# Designing a minibinder against adenylate cyclase

Adenylate cyclase target: MALEIERKFLIDIDKLPILANGYDIKQGYIQTKDKTAVRVRVKGDEAFLTIKGESVGATRLEYEYAIPVVDANEMLDMLCGKPIIDKTRYLLKHKNHLWEIDIFHKENEGLIVAEVELESEDESVELPEWIVKEVTEDARYYNSNLLEHPYSQWG

Starting binder: GALNLSFAQHKARAERALRDGSPDLRPVFDDLVDWLMAKHAGMDDDDPEAVEAKRLIRAMGRRLTELEEAAQ

This is the structural model for those sequences.
């Protein structure tokens, strides 16, 4: 069983180094009558349809298909619940860690979040100078919450 | 060049460096990070190679941090 340990932060955009090679992520869910998740994602120039069943014991059914971007965009527009997640992701190496910087758009415009994934909770992380505040435990910043309560509605 | 290694080659390098406790972990870490940054946009997050690459990057990064702290 793989543990996913990540820390999430707000950042000071004025101190962030110049980012390069970002890729767009658009992601939404087609509603189902049960716990089956149907996710449509456009990532860069690729798109994916992912179907995940509810977990049963240590496993769950998972199917993933590469699909045409044109079809994925139509599904996101016409079949997925609104709003969708719309962001640009950059990868940034800092010291001994790989960071993900997400710049959100549309209904989450103005939100910029940095994340780092770790091997253990006690692992030392040298925080870059552009970190403002850790929000790891703040459920408002979870993708699931942003789908229901987008950042534009927080104020 | 050396950055044209396959994922299997990157993985073997990482596993050897982690097993041997080599102080030369840095280039192996940097090369795998660069490889993943080049490939990630064309892979879903759940792609087995992406998942394994990230795991190896985390393990090497933690080891590098431990080595640096021990040297201080």

Every structure and binding outcome here comes from a computer prediction, not a measurement.

## Helices 2 and 3

Problem 1. How does the starting binder, our first incumbent, fare with R26D and H40W in helix 2 and R62S in helix 3?

Solution. Predicted binding is reduced, so the incumbent stays. Binder position 26 loses its hydrogen bond to target N96, and 62 lets go of target E123. Tryptophan at 40 rests against target Y23, R89 and L91 but gives up histidine's hydrogen bonds to Y23 and K43. The added bulk apparently cannot repay these losses.

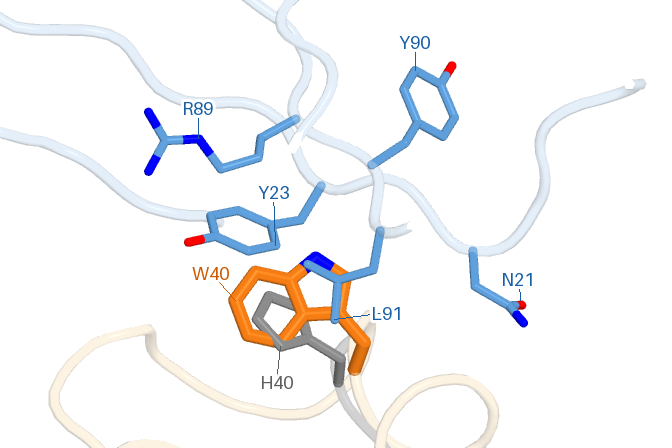
H40W near target Y23, R89 and L91, with the old binder overlaid on the new pose, the old side chain gray, the new orange and target residues blue. Each close-up shows one of several predicted models, with close polar atoms joined by dashes; the discussion ignores those that don't recur across predictions.

Problem 2. What do R58F and E68L do in helix 3?

Solution. The model expects a much weaker binder. Phenylalanine still touches target E117 and E119 but cannot form arginine's salt bridges with them, and leucine drops the hydrogen bond to target N96. Hydrophobic side chains seem ill suited to these polar partners.

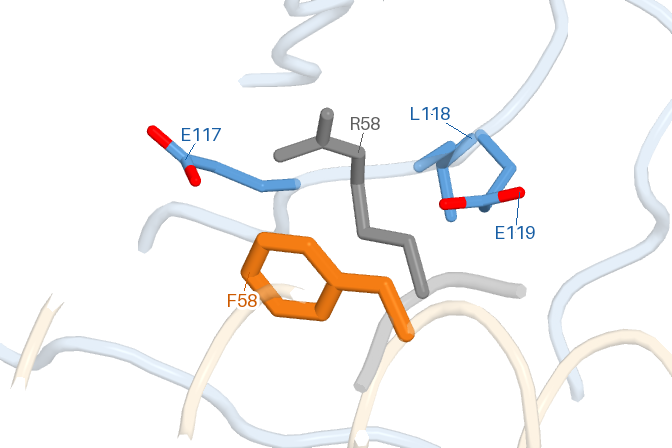
R58F beside target E117, L118 and E119.

Problem 3. What follows from F29L in helix 2, with A59E and L64M in helix 3?

Solution. This variant is far less likely to bind, by the model. The binder's F29 ring lies against target K93 and N96, whereas the smaller leucine only grazes N96. Contacts at 59 and 64 hardly shift, making the lost ring a suspect, though the new glutamate also sits near acidic target E119.

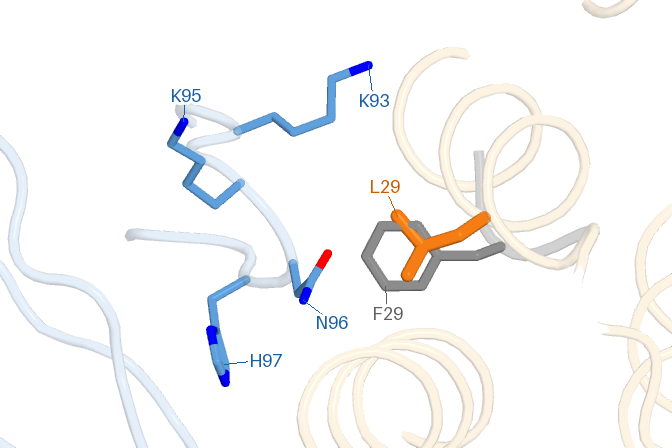
F29L with target K93, K95, N96 and H97.

## The binder's loop and its flanking helices

Problem 4. How do the loop changes A41P, G42H and D46N fare?

Solution. Predicted binding is improved, and this design becomes the incumbent. Binder D46 has a salt bridge to target K52 but sits close to the like charges of E62 and E64. Neutral asparagine gives up the bridge and hydrogen-bonds to E62, probably easing repulsion. Binder H42 adds a hydrogen bond to target D45, while proline keeps the contact with target Y23 and may stiffen the loop. No single change can take the credit.

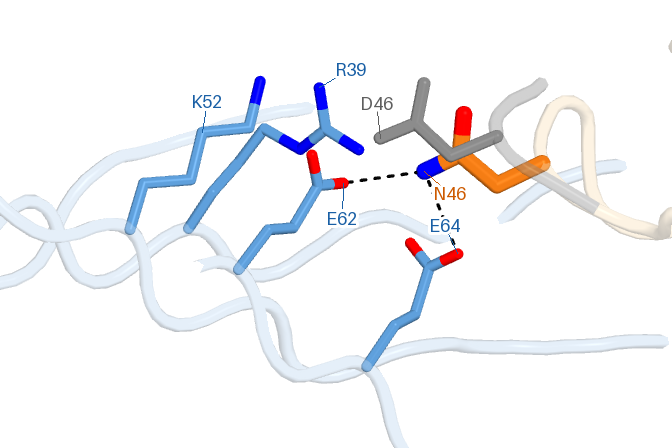
D46N among target R39, K52, E62 and E64.

Problem 5. What about H40Y in helix 2, with R62G and L64R in helix 3?

Solution. The combination is predicted to be harmful. Tyrosine keeps a backbone hydrogen bond with target K43 but loses histidine's other bonds to Y23 and K43. Arginine at 64 still touches target N96. Glycine at 62 leaves target E119, and binder R58 loses its salt bridge there too, which may add to the cost.

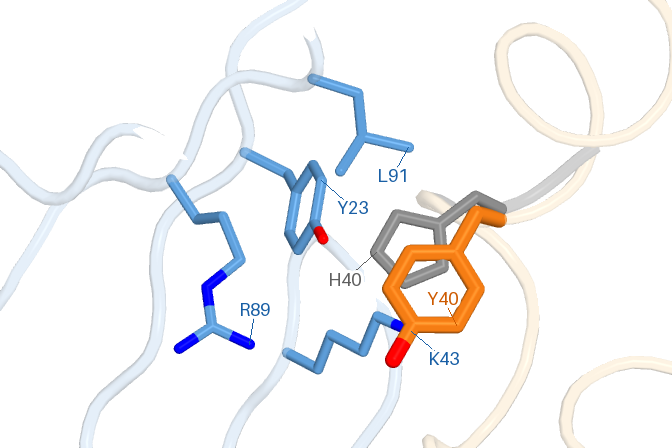
H40Y with target Y23, K43, R89 and L91.

Problem 6. What happens with D30E in helix 2 and D45Y in the loop?

Solution. A weaker binder is expected. Glutamate at 30 preserves the salt bridge to target K93. Tyrosine at 45 merely leans on target R41, where aspartate pairs with the positive charges of R41 and K43. Losing that charge is the likelier cause.

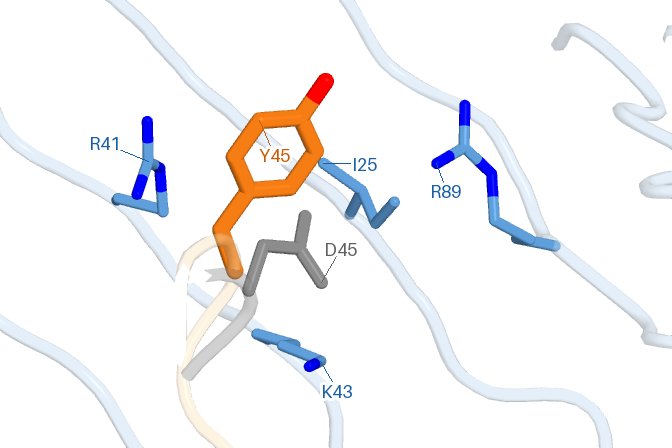
D45Y near target R41, K43 and R89.

Problem 7. Suppose the loop reverts through P41A, alongside L64G and E69D in helix 3?

Solution. Predicted binding falls. Alanine still touches target Y23, but neighbouring binder H40 loses its hydrogen bonds with target K43. Glycine at 64 scarcely reaches target N96, and the shorter acid at 69 no longer bonds to target S124. These losses obscure proline's own worth.

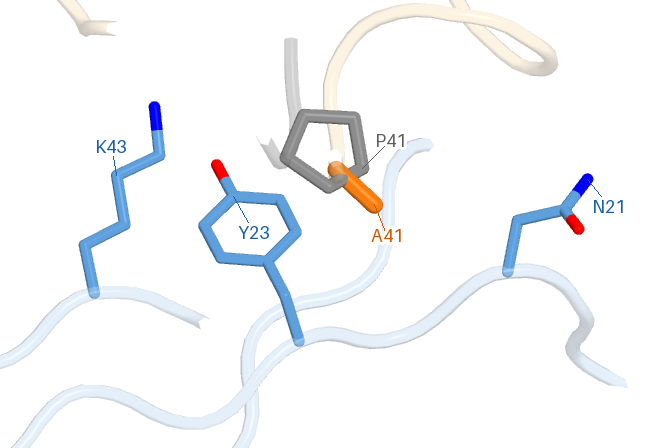
P41A near target N21, Y23 and K43.

Problem 8. How does the incumbent respond to F29Y in helix 2, N46G in the loop and E68V in helix 3?

Solution. Predicted binding drops sharply. Tyrosine gains hydrogen bonds to the backbone of target N96 and H97, but glycine loses the bond to target E62 and valine the bond to N96. New hydrogen bonds in one place need not make up for losses elsewhere.

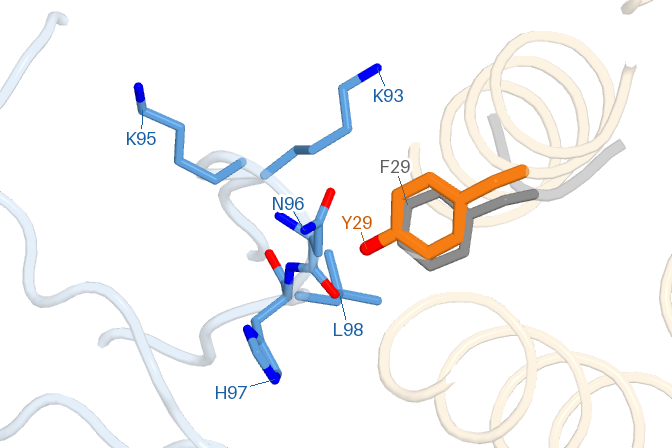
F29Y with target K93, N96, H97 and L98.

## Around the target's N96 and E119

Problem 9. What do R58L, G61E and E68K do in helix 3?

Solution. By the model, binding becomes far less likely. The variant cannot be placed reliably, so its contacts are unknown. The changes remove the charge that pairs with target E117 and E119, reverse the charge beside target N96, and put an acid near target E123. Any could contribute.

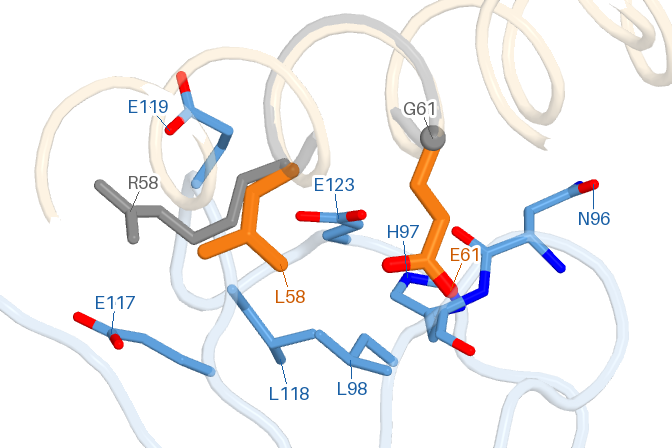
R58L and G61E laid onto the incumbent's pose, near target N96, E117, E119 and E123.

Problem 10. What comes of R26Q and F29Y in helix 2, with G61Y in helix 3?

Solution. The set is predicted to be very harmful, and no dependable complex emerges. In the incumbent, R26 hydrogen-bonds to target N96 and the K95 backbone, F29 rests on N96, and G61 skims N96 and E123. Glutamine may fall short, and a ring replacing glycine may not fit.

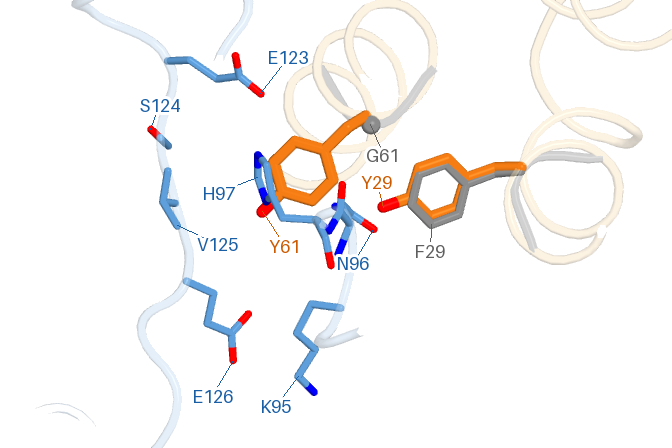
F29Y and G61Y laid onto the incumbent's pose, near target N96, H97 and E123.

Problem 11. How do L64F and E68V fare in helix 3?

Solution. Predicted binding is reduced. Phenylalanine touches target N96 as leucine does, but valine cannot hydrogen-bond to it, and binder T65 loses its bond there too. Target N96 seems to favor polar partners over extra hydrophobic surface.

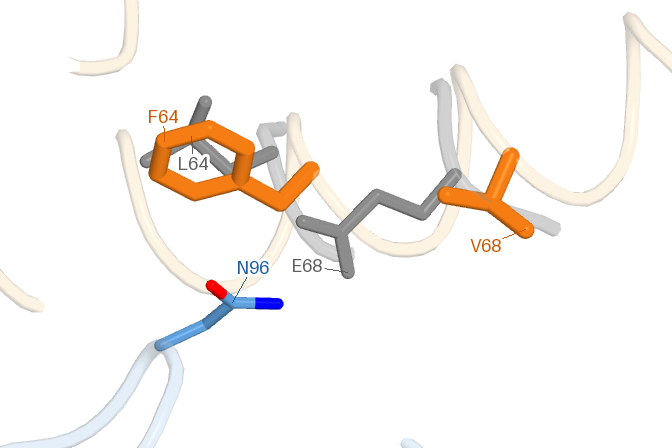
L64F and E68V beside target N96.

Problem 12. What about G61D and E68S in the same helix?

Solution. A far weaker binder is expected, with no trustworthy placement on the target. Serine is polar but may be too short to replace glutamate's bond to target N96. Aspartate adds bulk and negative charge where glycine passes close to target N96 and E123.

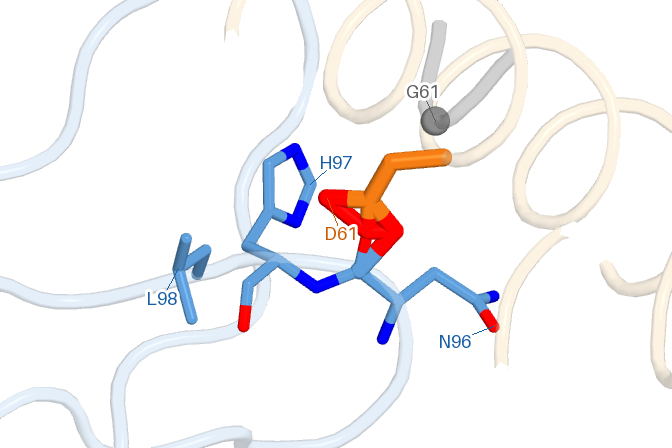
G61D near target N96, H97 and L98.

Problem 13. What follows from D34S in helix 2, with L64W and E68Q in helix 3?

Solution. Predicted binding is greatly reduced, and the binder's position is uncertain. Serine cannot keep aspartate's salt bridge to target K93, and tryptophan may crowd target N96. Glutamine could in principle still hydrogen-bond to N96, so its role is unclear.

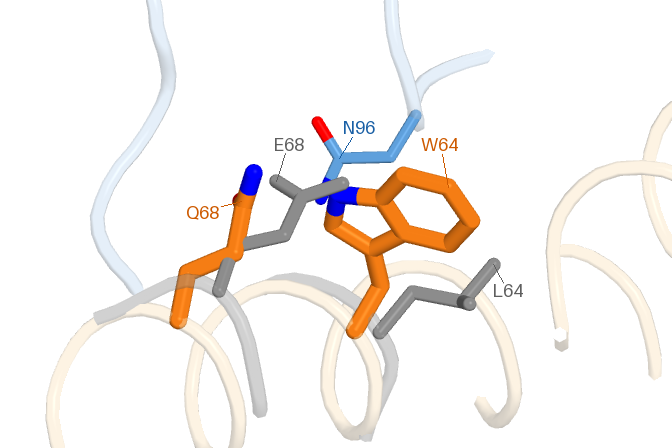
L64W and E68Q beside target N96.

Problem 14. What happens with V33L in helix 2, plus R62K and E68V in helix 3?

Solution. The variant is less likely to bind, by the model. Leucine adds target L98 to valine's contact with K93, and lysine keeps arginine's contacts with target E119 and E123 while bonding to S120. However, position 68 loses target N96 and binder H40 loses target Y23, which may outweigh the gains.

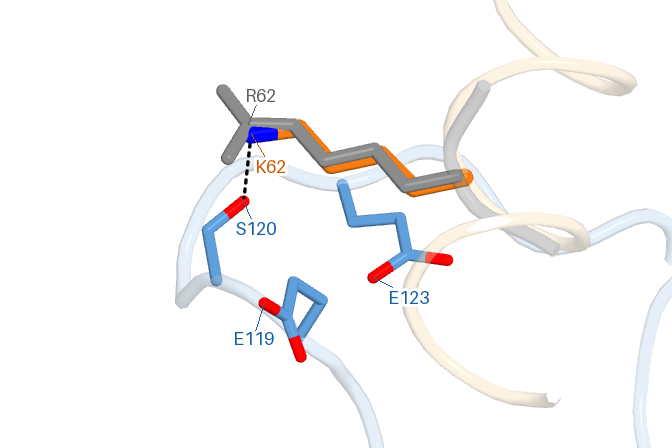
R62K with target E119, S120 and E123.

Problem 15. How does R26L in helix 2 fare with I57L and E69I in helix 3?

Solution. Together they are predicted to be strongly harmful. Position 26 loses its hydrogen bonds to target K95 and N96, and 69 its bond to target S124, since neither new side chain can form them. Leucine at 57 loses steady contact with target L98, suggesting that shape matters even between isomers.

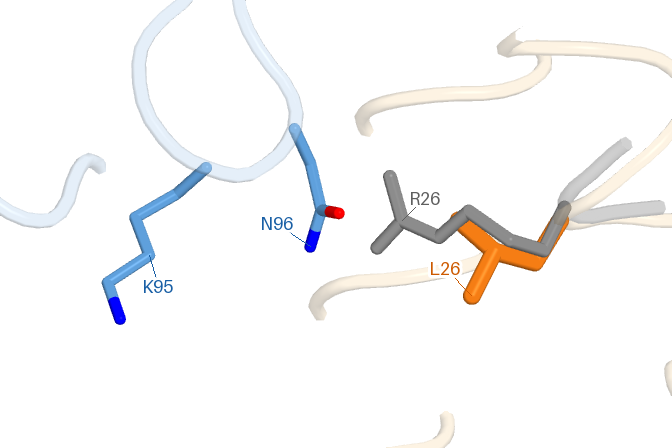
R26L near target K95 and N96.

Problem 16. What do I57Y and R58N do in helix 3?

Solution. The model expects a much weaker binder. Tyrosine maintains contact with target L98, but short, neutral asparagine only touches target E119, without arginine's salt bridges to E117 and E119. Polarity alone appears insufficient here. Binder H40 also parts from target Y23.

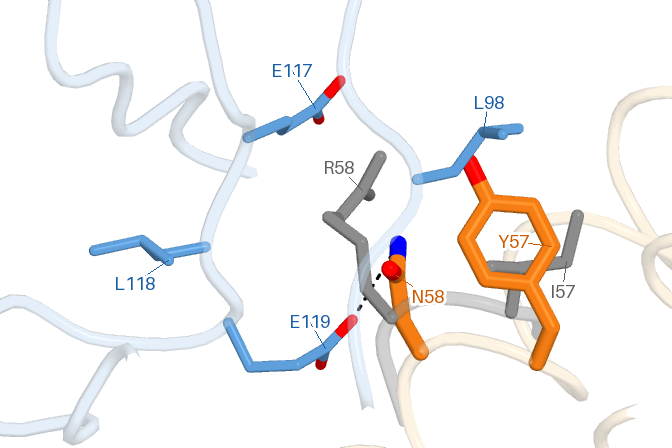
I57Y and R58N with target L98, E117, L118 and E119.

## Helix 2 and the target's Y23 and K43

Problem 17. What comes of H40W in helix 2, P41E in the loop and G61L in helix 3?

Solution. Predicted binding is much reduced, and the model settles on no reliable arrangement. The changes disturb both binder residues resting on target Y23 and enlarge the glycine near target N96. H40W still allows a modelled complex in step 1, whereas no replacement of G61 has, which casts suspicion on G61L.

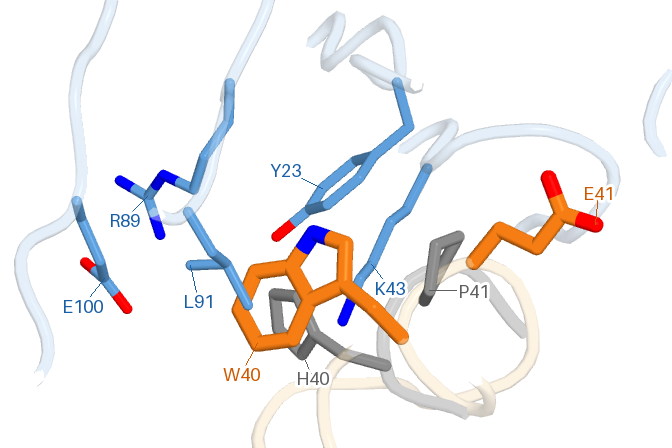
H40W and P41E laid onto the incumbent's pose, near target Y23, K43 and L91.

Problem 18. How do L36N in helix 2 and R58H in helix 3 fare?

Solution. The pair is predicted to be harmful. Position 36 only brushes target L98 either way. Histidine, shorter than arginine and mostly neutral, touches target E117 and E119 without salt bridges, the likelier cost. Binder H40 also loses target Y23.

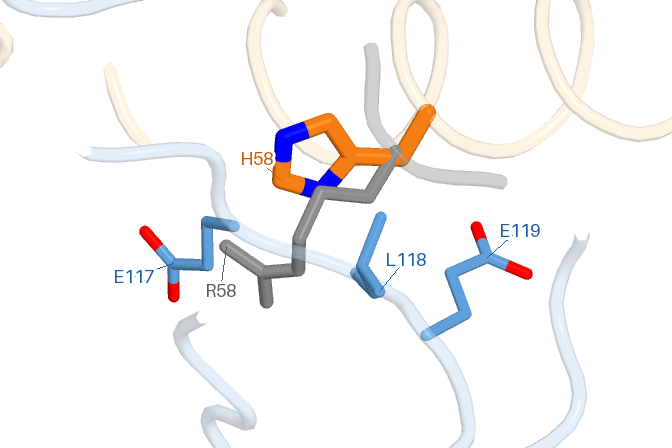
R58H beside target E117, L118 and E119.

Problem 19. What happens with H40D in helix 2 and D44S in the loop?

Solution. A stronger binder is expected, and it becomes the incumbent. Aspartate at 40 keeps the hydrogen bond to target Y23, the backbone bond with K43 and the contact with L91, while adding a salt bridge to K43. Serine at 44 stays against target F48 and gives up a salt bridge to R41, but replaces a like-charge approach to E64 with a hydrogen bond. Better charge matching plausibly explains the gain, though the changes are not tested separately.

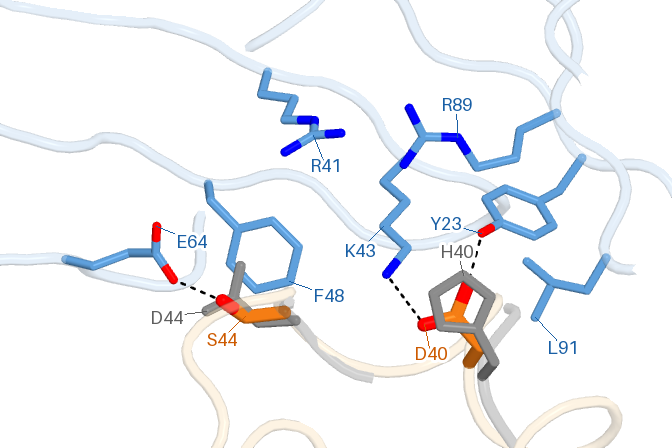
H40D and D44S with target Y23, R41, K43, F48 and E64.

## The whole interface

The best design by prediction comes from step 19 and carries H40D, A41P, G42H, D44S and D46N: GALNLSFAQHKARAERALRDGSPDLRPVFDDLVDWLMAKDPHMSDNDPEAVEAKRLIRAMGRRLTELEEAAQ

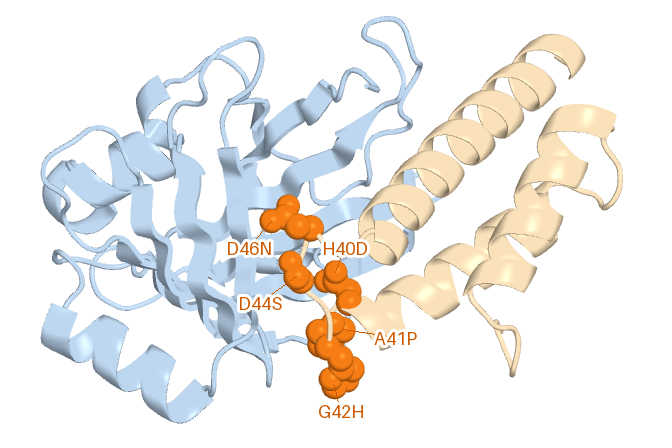
The final complex, with the target pale blue, the binder pale orange and side chains that differ from the start as orange spheres.

Every step combines changes, so preferences at single positions are inferences. Around the binder's loop, the predictions favor matching local charge: aspartates at 40 and 45 facing the target's basic K43 and R41, and neutral hydrogen-bonding side chains at 44 and 46 facing its acidic E62 and E64. Binder P41 and H42 accompany these, against target Y23 and D45.

Along the helices, the predictions favor the starting residues. Binder R58 supplies a long positive side chain for target E117 and E119, with R62 nearby. Binder R26, T65 and E68 hydrogen-bond to target N96, and E69 to S124. Acids at 30 and 34 pair with target K93, while binder F29, V33, M37, I57 and L64 provide nonpolar surface against target L91, K93, N96 and L98.

The predictions argue against large aromatic rings at binder positions 40 and 45, removing the charge at 58, replacing F29 or E68, and putting anything larger than glycine at 61.